# Nanobody substitutions against a phage protein

Target, a phage protein: MALTKINVEIFVEMYDCECCGAYDTVSVTDDKGNDWYYDGHFGGTNCPFPIKTYSIRETKKNARKWYRENGFDAKISVSDKRM

Starting nanobody, numbered sequentially along the chain: QVQLQESGGGLVQAGGSLRLSCATSTHLSSDEAMAWFRQAPGKEREFVAVLDIGDGSTDYANSVKNRFTISRDNAKNTVYLQMNSLKPEDTAVYYCAAETYVYDGGTSEYDWNWGQGTQVTVSS

All structures and binding outcomes here were predicted by a model, and none was measured in an assay.

## 1. Ile53→Trp and Ser108→Val

This mutant was more likely to bind than the start, by the model, and became the running best. Neither Ile nor Trp at CDR2 position 53 touched the target steadily. In CDR3, Val108 kept serine's backbone hydrogen bond with target Val78, while binder Asp55 stopped packing against target Arg57. The contacts did not explain the gain, and neither substitution could be credited alone.

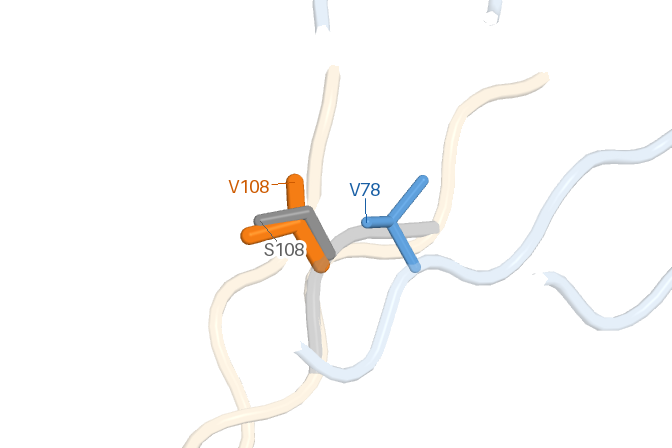
Ser108→Val beside target Val78, with the old side chain gray, the new one orange and target residues blue. The close-ups each come from a single predicted structure, whose polar contacts are dashed; the text counts only contacts that most of the models share.

## 2. Asp52→Gln

The model rated this mutant less likely to bind than the running best. Asp52, in CDR2, had formed a salt bridge with target Arg57 and rested against Lys61. Glutamine is polar but uncharged, which probably suited this basic helical surface less well, and the model could not place the mutant reliably.

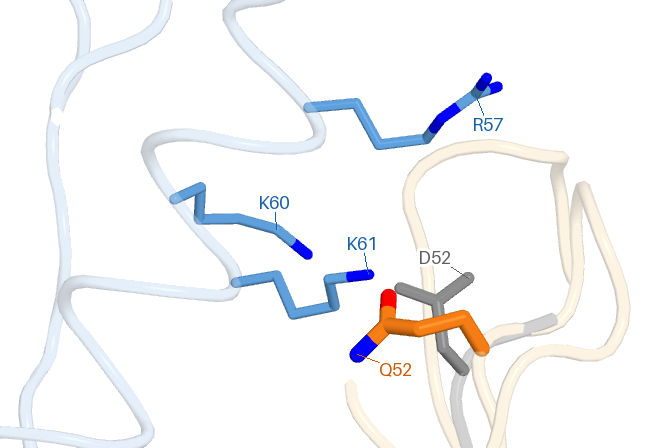
Asp52→Gln with target Arg57, Lys60 and Lys61.

## 3. Asp59→Tyr

Binding became far less likely, by the model, and the pose was uncertain. Asp59 of CDR2 had made salt bridges with target Lys65 and Arg68, despite the like charge of target Glu69 nearby. A neutral aromatic ring presumably could not replace that attraction.

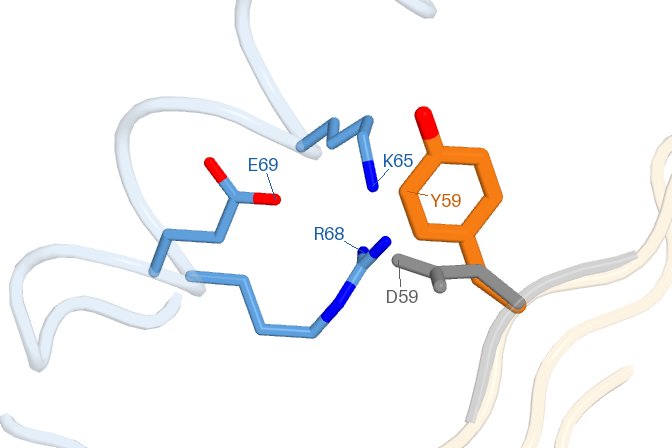
Asp59→Tyr laid onto the earlier pose, with target Lys65, Arg68 and Glu69.

## 4. Asp111→Val

The predicted chance of binding fell steeply. In CDR3, Asp111 had paired with target Lys5 through a salt bridge and lain against Lys75. No dependable pose emerged for valine, whose branched, nonpolar side chain may have fitted poorly in these polar surroundings.

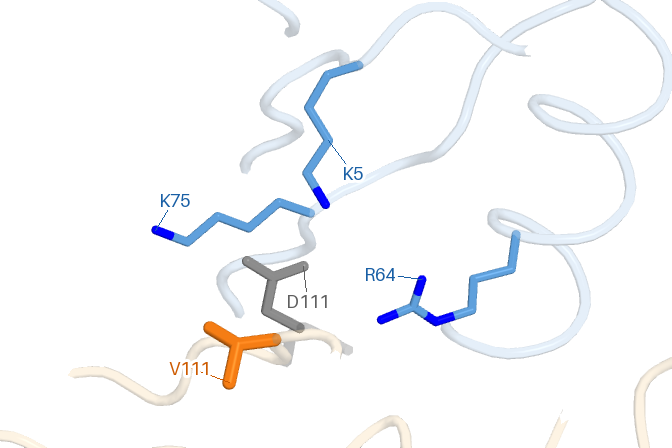
Asp111→Val laid onto the earlier pose, with target Lys5, Arg64 and Lys75.

## 5. Val108→Pro

By the model, this mutant was far less likely to bind, and its placement was unresolved. Val108 had been hydrogen-bonded, backbone to backbone, to Val78 in a target strand. Proline lacks an amide hydrogen and restricts the chain's shape, so it probably disrupted that pairing.

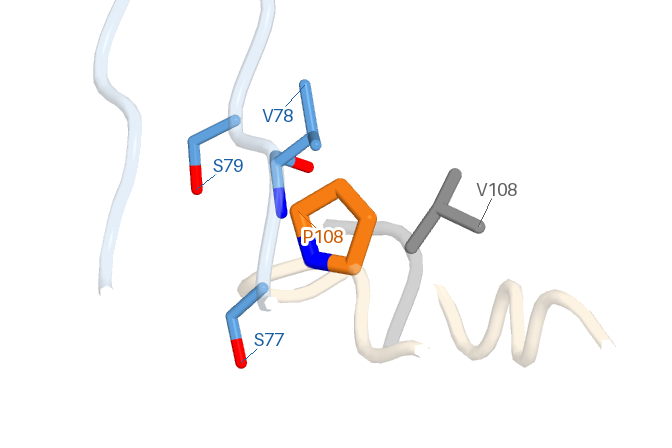
Val108→Pro laid onto the earlier pose, with target Ser77, Val78 and Ser79.

## 6. Asp52→Ile

Isoleucine made binding much less likely in the model, which settled on no trustworthy pose. Like glutamine, it removed the charge that had paired with target Arg57. It also offered no polar group to Arg57 or Lys61, which may explain the larger loss.

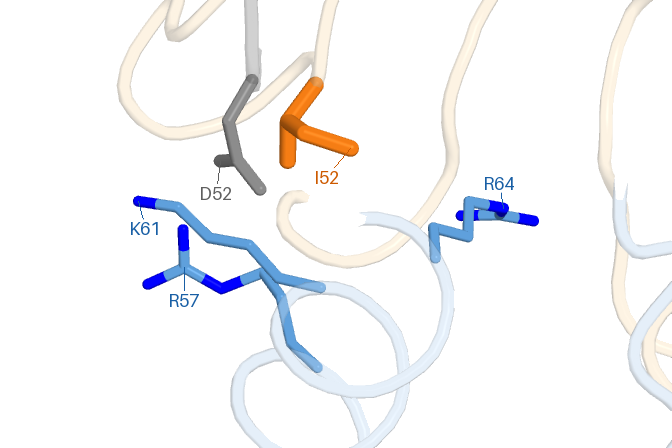
Asp52→Ile with target Arg57, Lys61 and Arg64.

## 7. Asp59→Arg

This mutant came out far less likely to bind, with no reliable modelled complex. Arginine put a positive charge where aspartate had bridged target Lys65 and Arg68. Together with the tyrosine result, this suggested that the acid mattered more than any relief of repulsion from target Glu69.

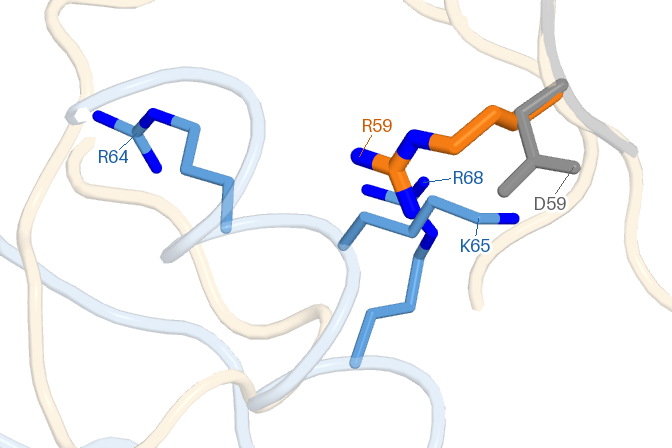
Asp59→Arg laid onto the earlier pose, with target Arg64, Lys65 and Arg68.

## 8. Thr107→Ser and Trp112→Lys

The model judged this CDR3 mutant far less likely to bind and could not dock it with certainty. Thr107 had hydrogen-bonded to target Ser79, and Trp112 to target Asp73. Serine kept a hydroxyl, whereas lysine replaced a large ring with a flexible, charged chain. The latter was the more drastic change, but their effects could not be separated.

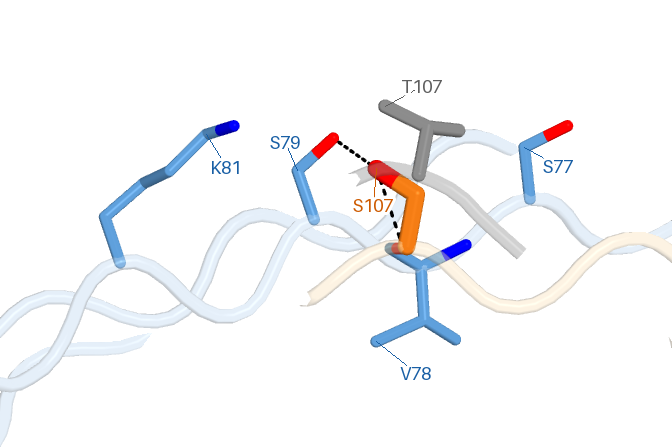
Thr107→Ser with target Ser77, Val78, Ser79 and Lys81.

## 9. Glu109→Thr

Threonine made binding more likely, by the model, and this mutant became the running best. Glu109 in CDR3 had only grazed target Lys75, Ile76 and Ser77. Thr109 sat against Lys75 and Ser77 and hydrogen-bonded to Ser77, suggesting that a short hydroxyl side chain fitted the strand better. The gain came even though binder Glu46 lost its hydrogen bond to the backbone of target Met1 and binder Asp111 now lay near the like-charged target Asp73.

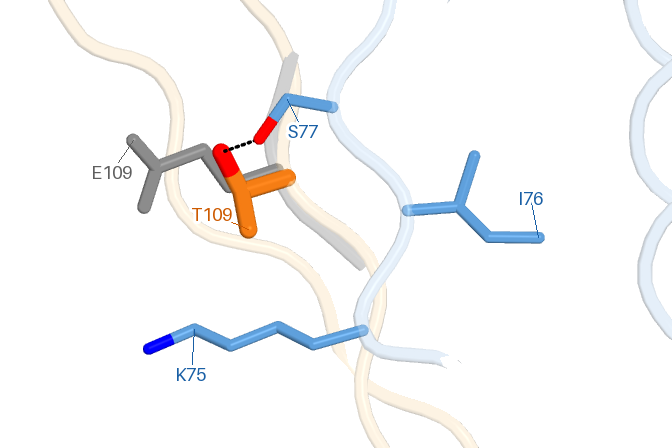
Glu109→Thr with target Lys75, Ile76 and Ser77.

## 10. Val108→Arg and Tyr110→Asp

The modelled likelihood of binding dropped sharply. Both CDR3 positions kept their backbone bonds, to target Val78 and Ile76 respectively. Asp110 lay against target Lys60 as tyrosine had, adding a salt bridge to it and a backbone hydrogen bond to Arg64. However, Arg108 brought a positive charge near Lys60, and binder Trp112 no longer rested on Arg64. Repulsion, loss of the aromatic ring, or both may have outweighed the new bonds.

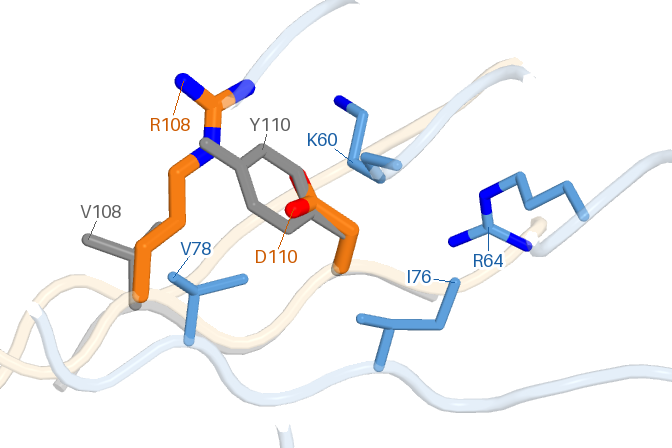
Tyr110→Asp and Val108→Arg with target Lys60, Arg64, Ile76 and Val78.

## 11. Gly56→Ser

This mutant was about as likely to bind as the running best, by the model, and was not kept. Neither residue at this CDR2 position made lasting contact with the target, and the loop apparently tolerated a small side chain.

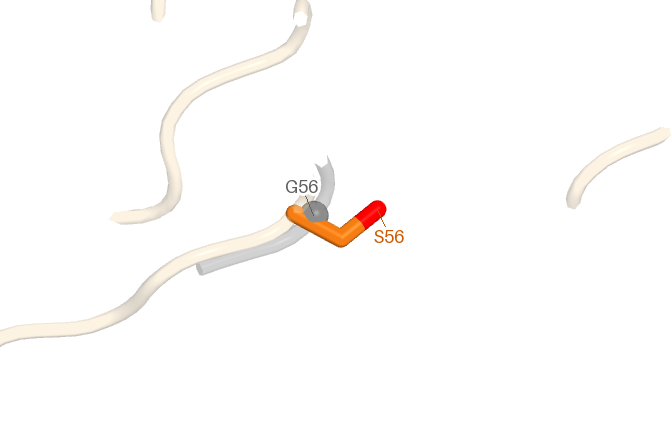
Gly56→Ser, with no target residue close enough to draw.

## 12. Asp52→Arg and Val108→Pro

Predicted binding was far less likely, and no convincing pose was found. In the running best, Asp52 had salt bridges with target Arg57 and Lys61, which arginine would be expected to repel. Proline again threatened the backbone pairing with target Val78. Since it had caused a large loss by itself, arginine's share remained unknown.

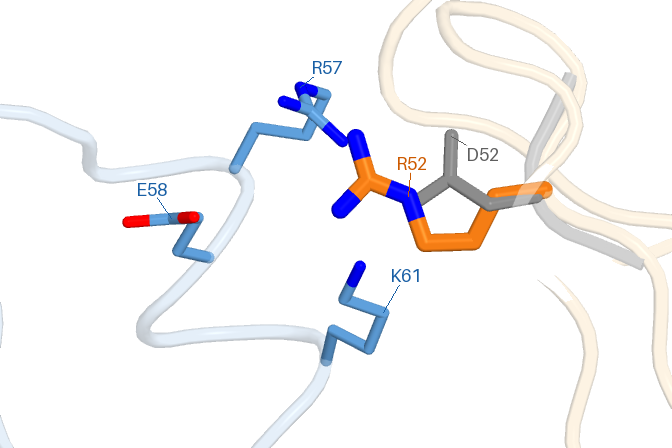
Asp52→Arg laid onto the earlier pose, with target Arg57, Glu58 and Lys61.

## 13. Asp111→Ile

The model found binding less likely with isoleucine. Asp111 had bridged to target Lys5 and leaned on Lys75, though close to Asp73. Ile111 escaped that like charge, but lost the salt bridge and only brushed Lys75. As with valine, a nonpolar side chain branching near the backbone seemed a poor fit.

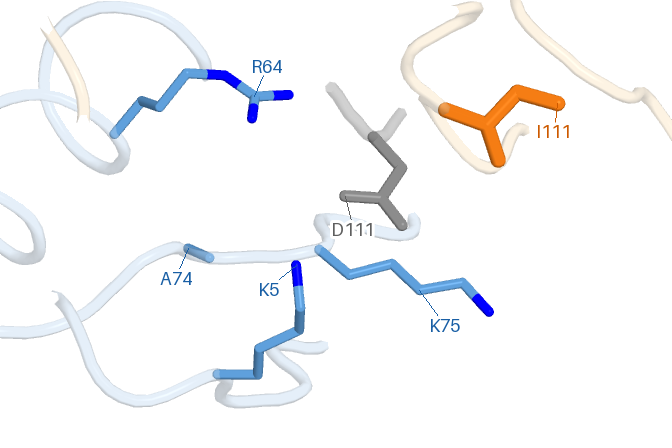
Asp111→Ile with target Lys5, Arg64, Ala74 and Lys75.

## 14. Asp111→Gln

This mutant was more likely to bind, by the model, and took over as the running best. Gln111 also gave up the salt bridge with target Lys5, so that bridge was evidently dispensable. It stayed against target Lys75 and remained polar without repelling Asp73, which may be why it outdid the other residues tried here.

Elsewhere, binder Ser30 gained a backbone hydrogen bond to target Arg57, while binder Asp55 lost its salt bridge to that arginine. Framework Gln39 settled against target Met1 and hydrogen-bonded to its backbone.

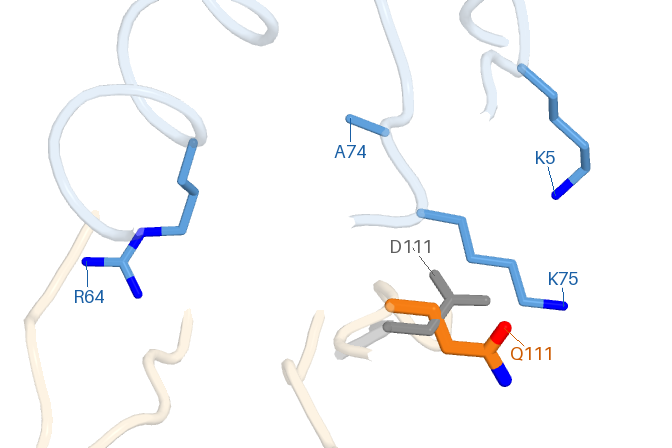
Asp111→Gln with target Lys5, Arg64, Ala74 and Lys75.

## 15. Asp31→Trp

The predicted likelihood of binding rose, and Trp31 was carried into the running best. Asp31 in CDR1 had made a backbone hydrogen bond to target Lys60, whereas tryptophan had no consistent contact with the target. The contacts did not account for the improvement.

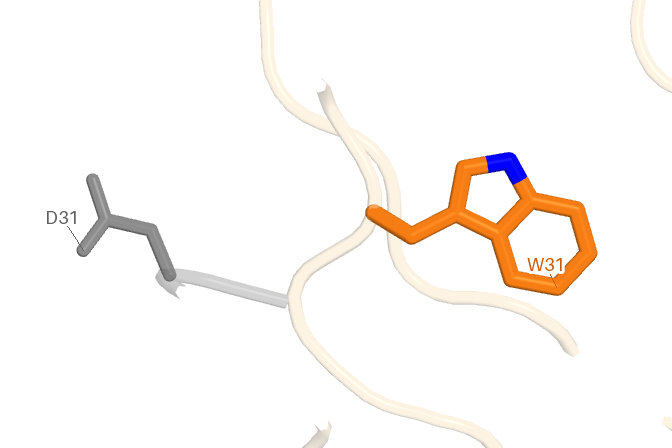
Asp31→Trp with the old binder laid onto the new pose and no target residue close enough to draw.

## 16. Glu99→Arg

By the model, binding was far less likely, with no well-defined pose. Glu99 of CDR3 had formed salt bridges with target Lys60 and Arg64 and lain along Arg64. Reversing its charge probably turned attraction to this helix into repulsion.

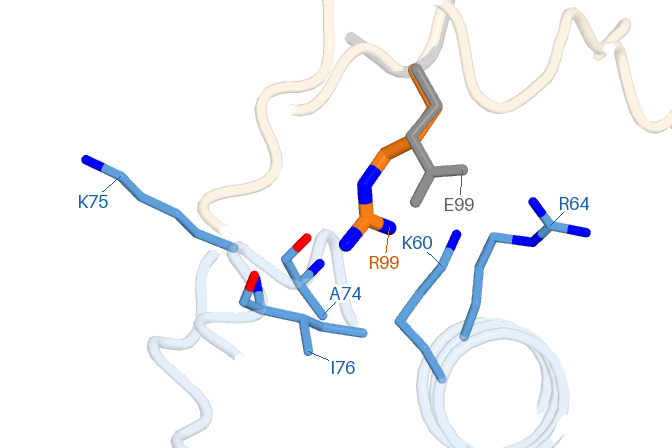
Glu99→Arg laid onto the earlier pose, with target Lys60, Arg64, Ala74, Lys75 and Ile76.

## 17. Tyr110→Phe

The modelled chance of binding was essentially unchanged, so the running best kept its tyrosine. Phe110 preserved the packing against target Lys60 and Val78 and the backbone bond with Ile76. It added a backbone hydrogen bond to target Arg64, while binder Asp52 lost its salt bridge with Lys61. The tyrosine hydroxyl appeared to contribute little.

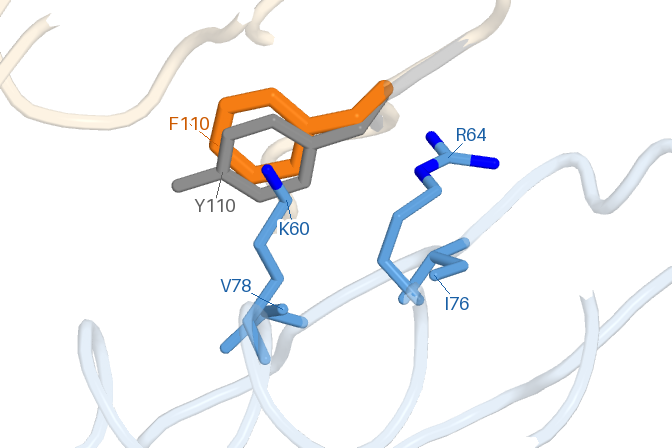
Tyr110→Phe with target Lys60, Arg64, Ile76 and Val78.

## 18. Gly105→Asp

The model saw this mutant as about equally likely to bind, and it was set aside. Neither glycine nor aspartate at this CDR3 position engaged the target steadily. An extra acid seemed to offer nothing without a basic partner in reach.

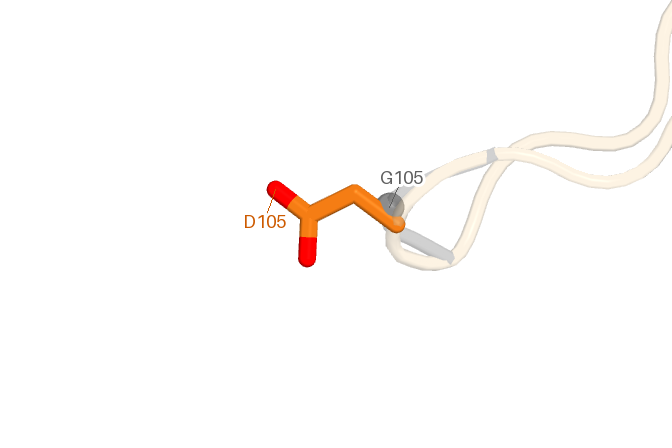
Gly105→Asp, with no target residue close enough to draw.

## 19. Thr109→Glu

Restoring glutamate made binding far less likely, by the model. Glu109 formed a salt bridge with target Lys75 and touched Ser77, and binder Tyr110 gained packing against target Ile76. But threonine's hydrogen bond to Ser77 disappeared, and neither residue 109 nor binder Gln111 packed against Lys75 any longer. As in mutant 9, a close fit to the strand seemed to count for more than complementary charge.

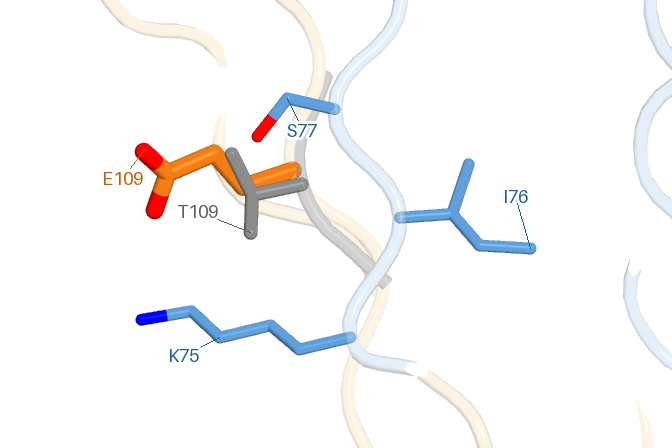
Thr109→Glu with target Lys75, Ile76 and Ser77.

## The final design

Mutant 15 was the best overall, carrying Asp31→Trp, Ile53→Trp, Ser108→Val, Glu109→Thr and Asp111→Gln. By the model, it was far more likely to bind than the start, and its interface was predicted with confidence.

Final sequence: QVQLQESGGGLVQAGGSLRLSCATSTHLSSWEAMAWFRQAPGKEREFVAVLDWGDGSTDYANSVKNRFTISRDNAKNTVYLQMNSLKPEDTAVYYCAAETYVYDGGTVTYQWNWGQGTQVTVSS

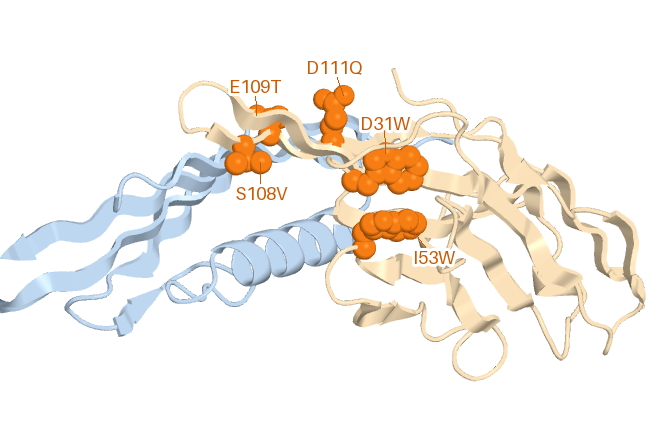
The final complex, with the target pale blue, the binder pale orange and side chains that differ from the start as orange spheres.

## What this target wants from a binder

Against the target's basic helix, the predictions favored acids: binder Asp52 near Arg57 and Lys61, Asp59 at Lys65 and Arg68, and Glu99 at Lys60 and Arg64. Every replacement tried at these positions lowered the predicted chance of binding.

Along the target strand from Lys75 to Ser79, they favored an uncharged stretch of CDR3, with backbone bonds from binder positions 108 and 110 to target Val78 and Ile76. Valine suited 108, threonine 109, either tyrosine or phenylalanine 110, and glutamine 111. Binder Thr107 and Trp112 flanked this stretch but were changed only together. Framework contacts with the target's N-terminus, Arg68 and Asp73 went untested, and the tryptophans at binder positions 31 and 53 had no clear interface role.

The predictions argued against neutralizing or reversing the helix-facing acids, and against proline at 108, glutamate at 109, valine or isoleucine at 111, and Arg108 combined with Asp110. A new salt bridge was not enough when the surrounding fit suffered.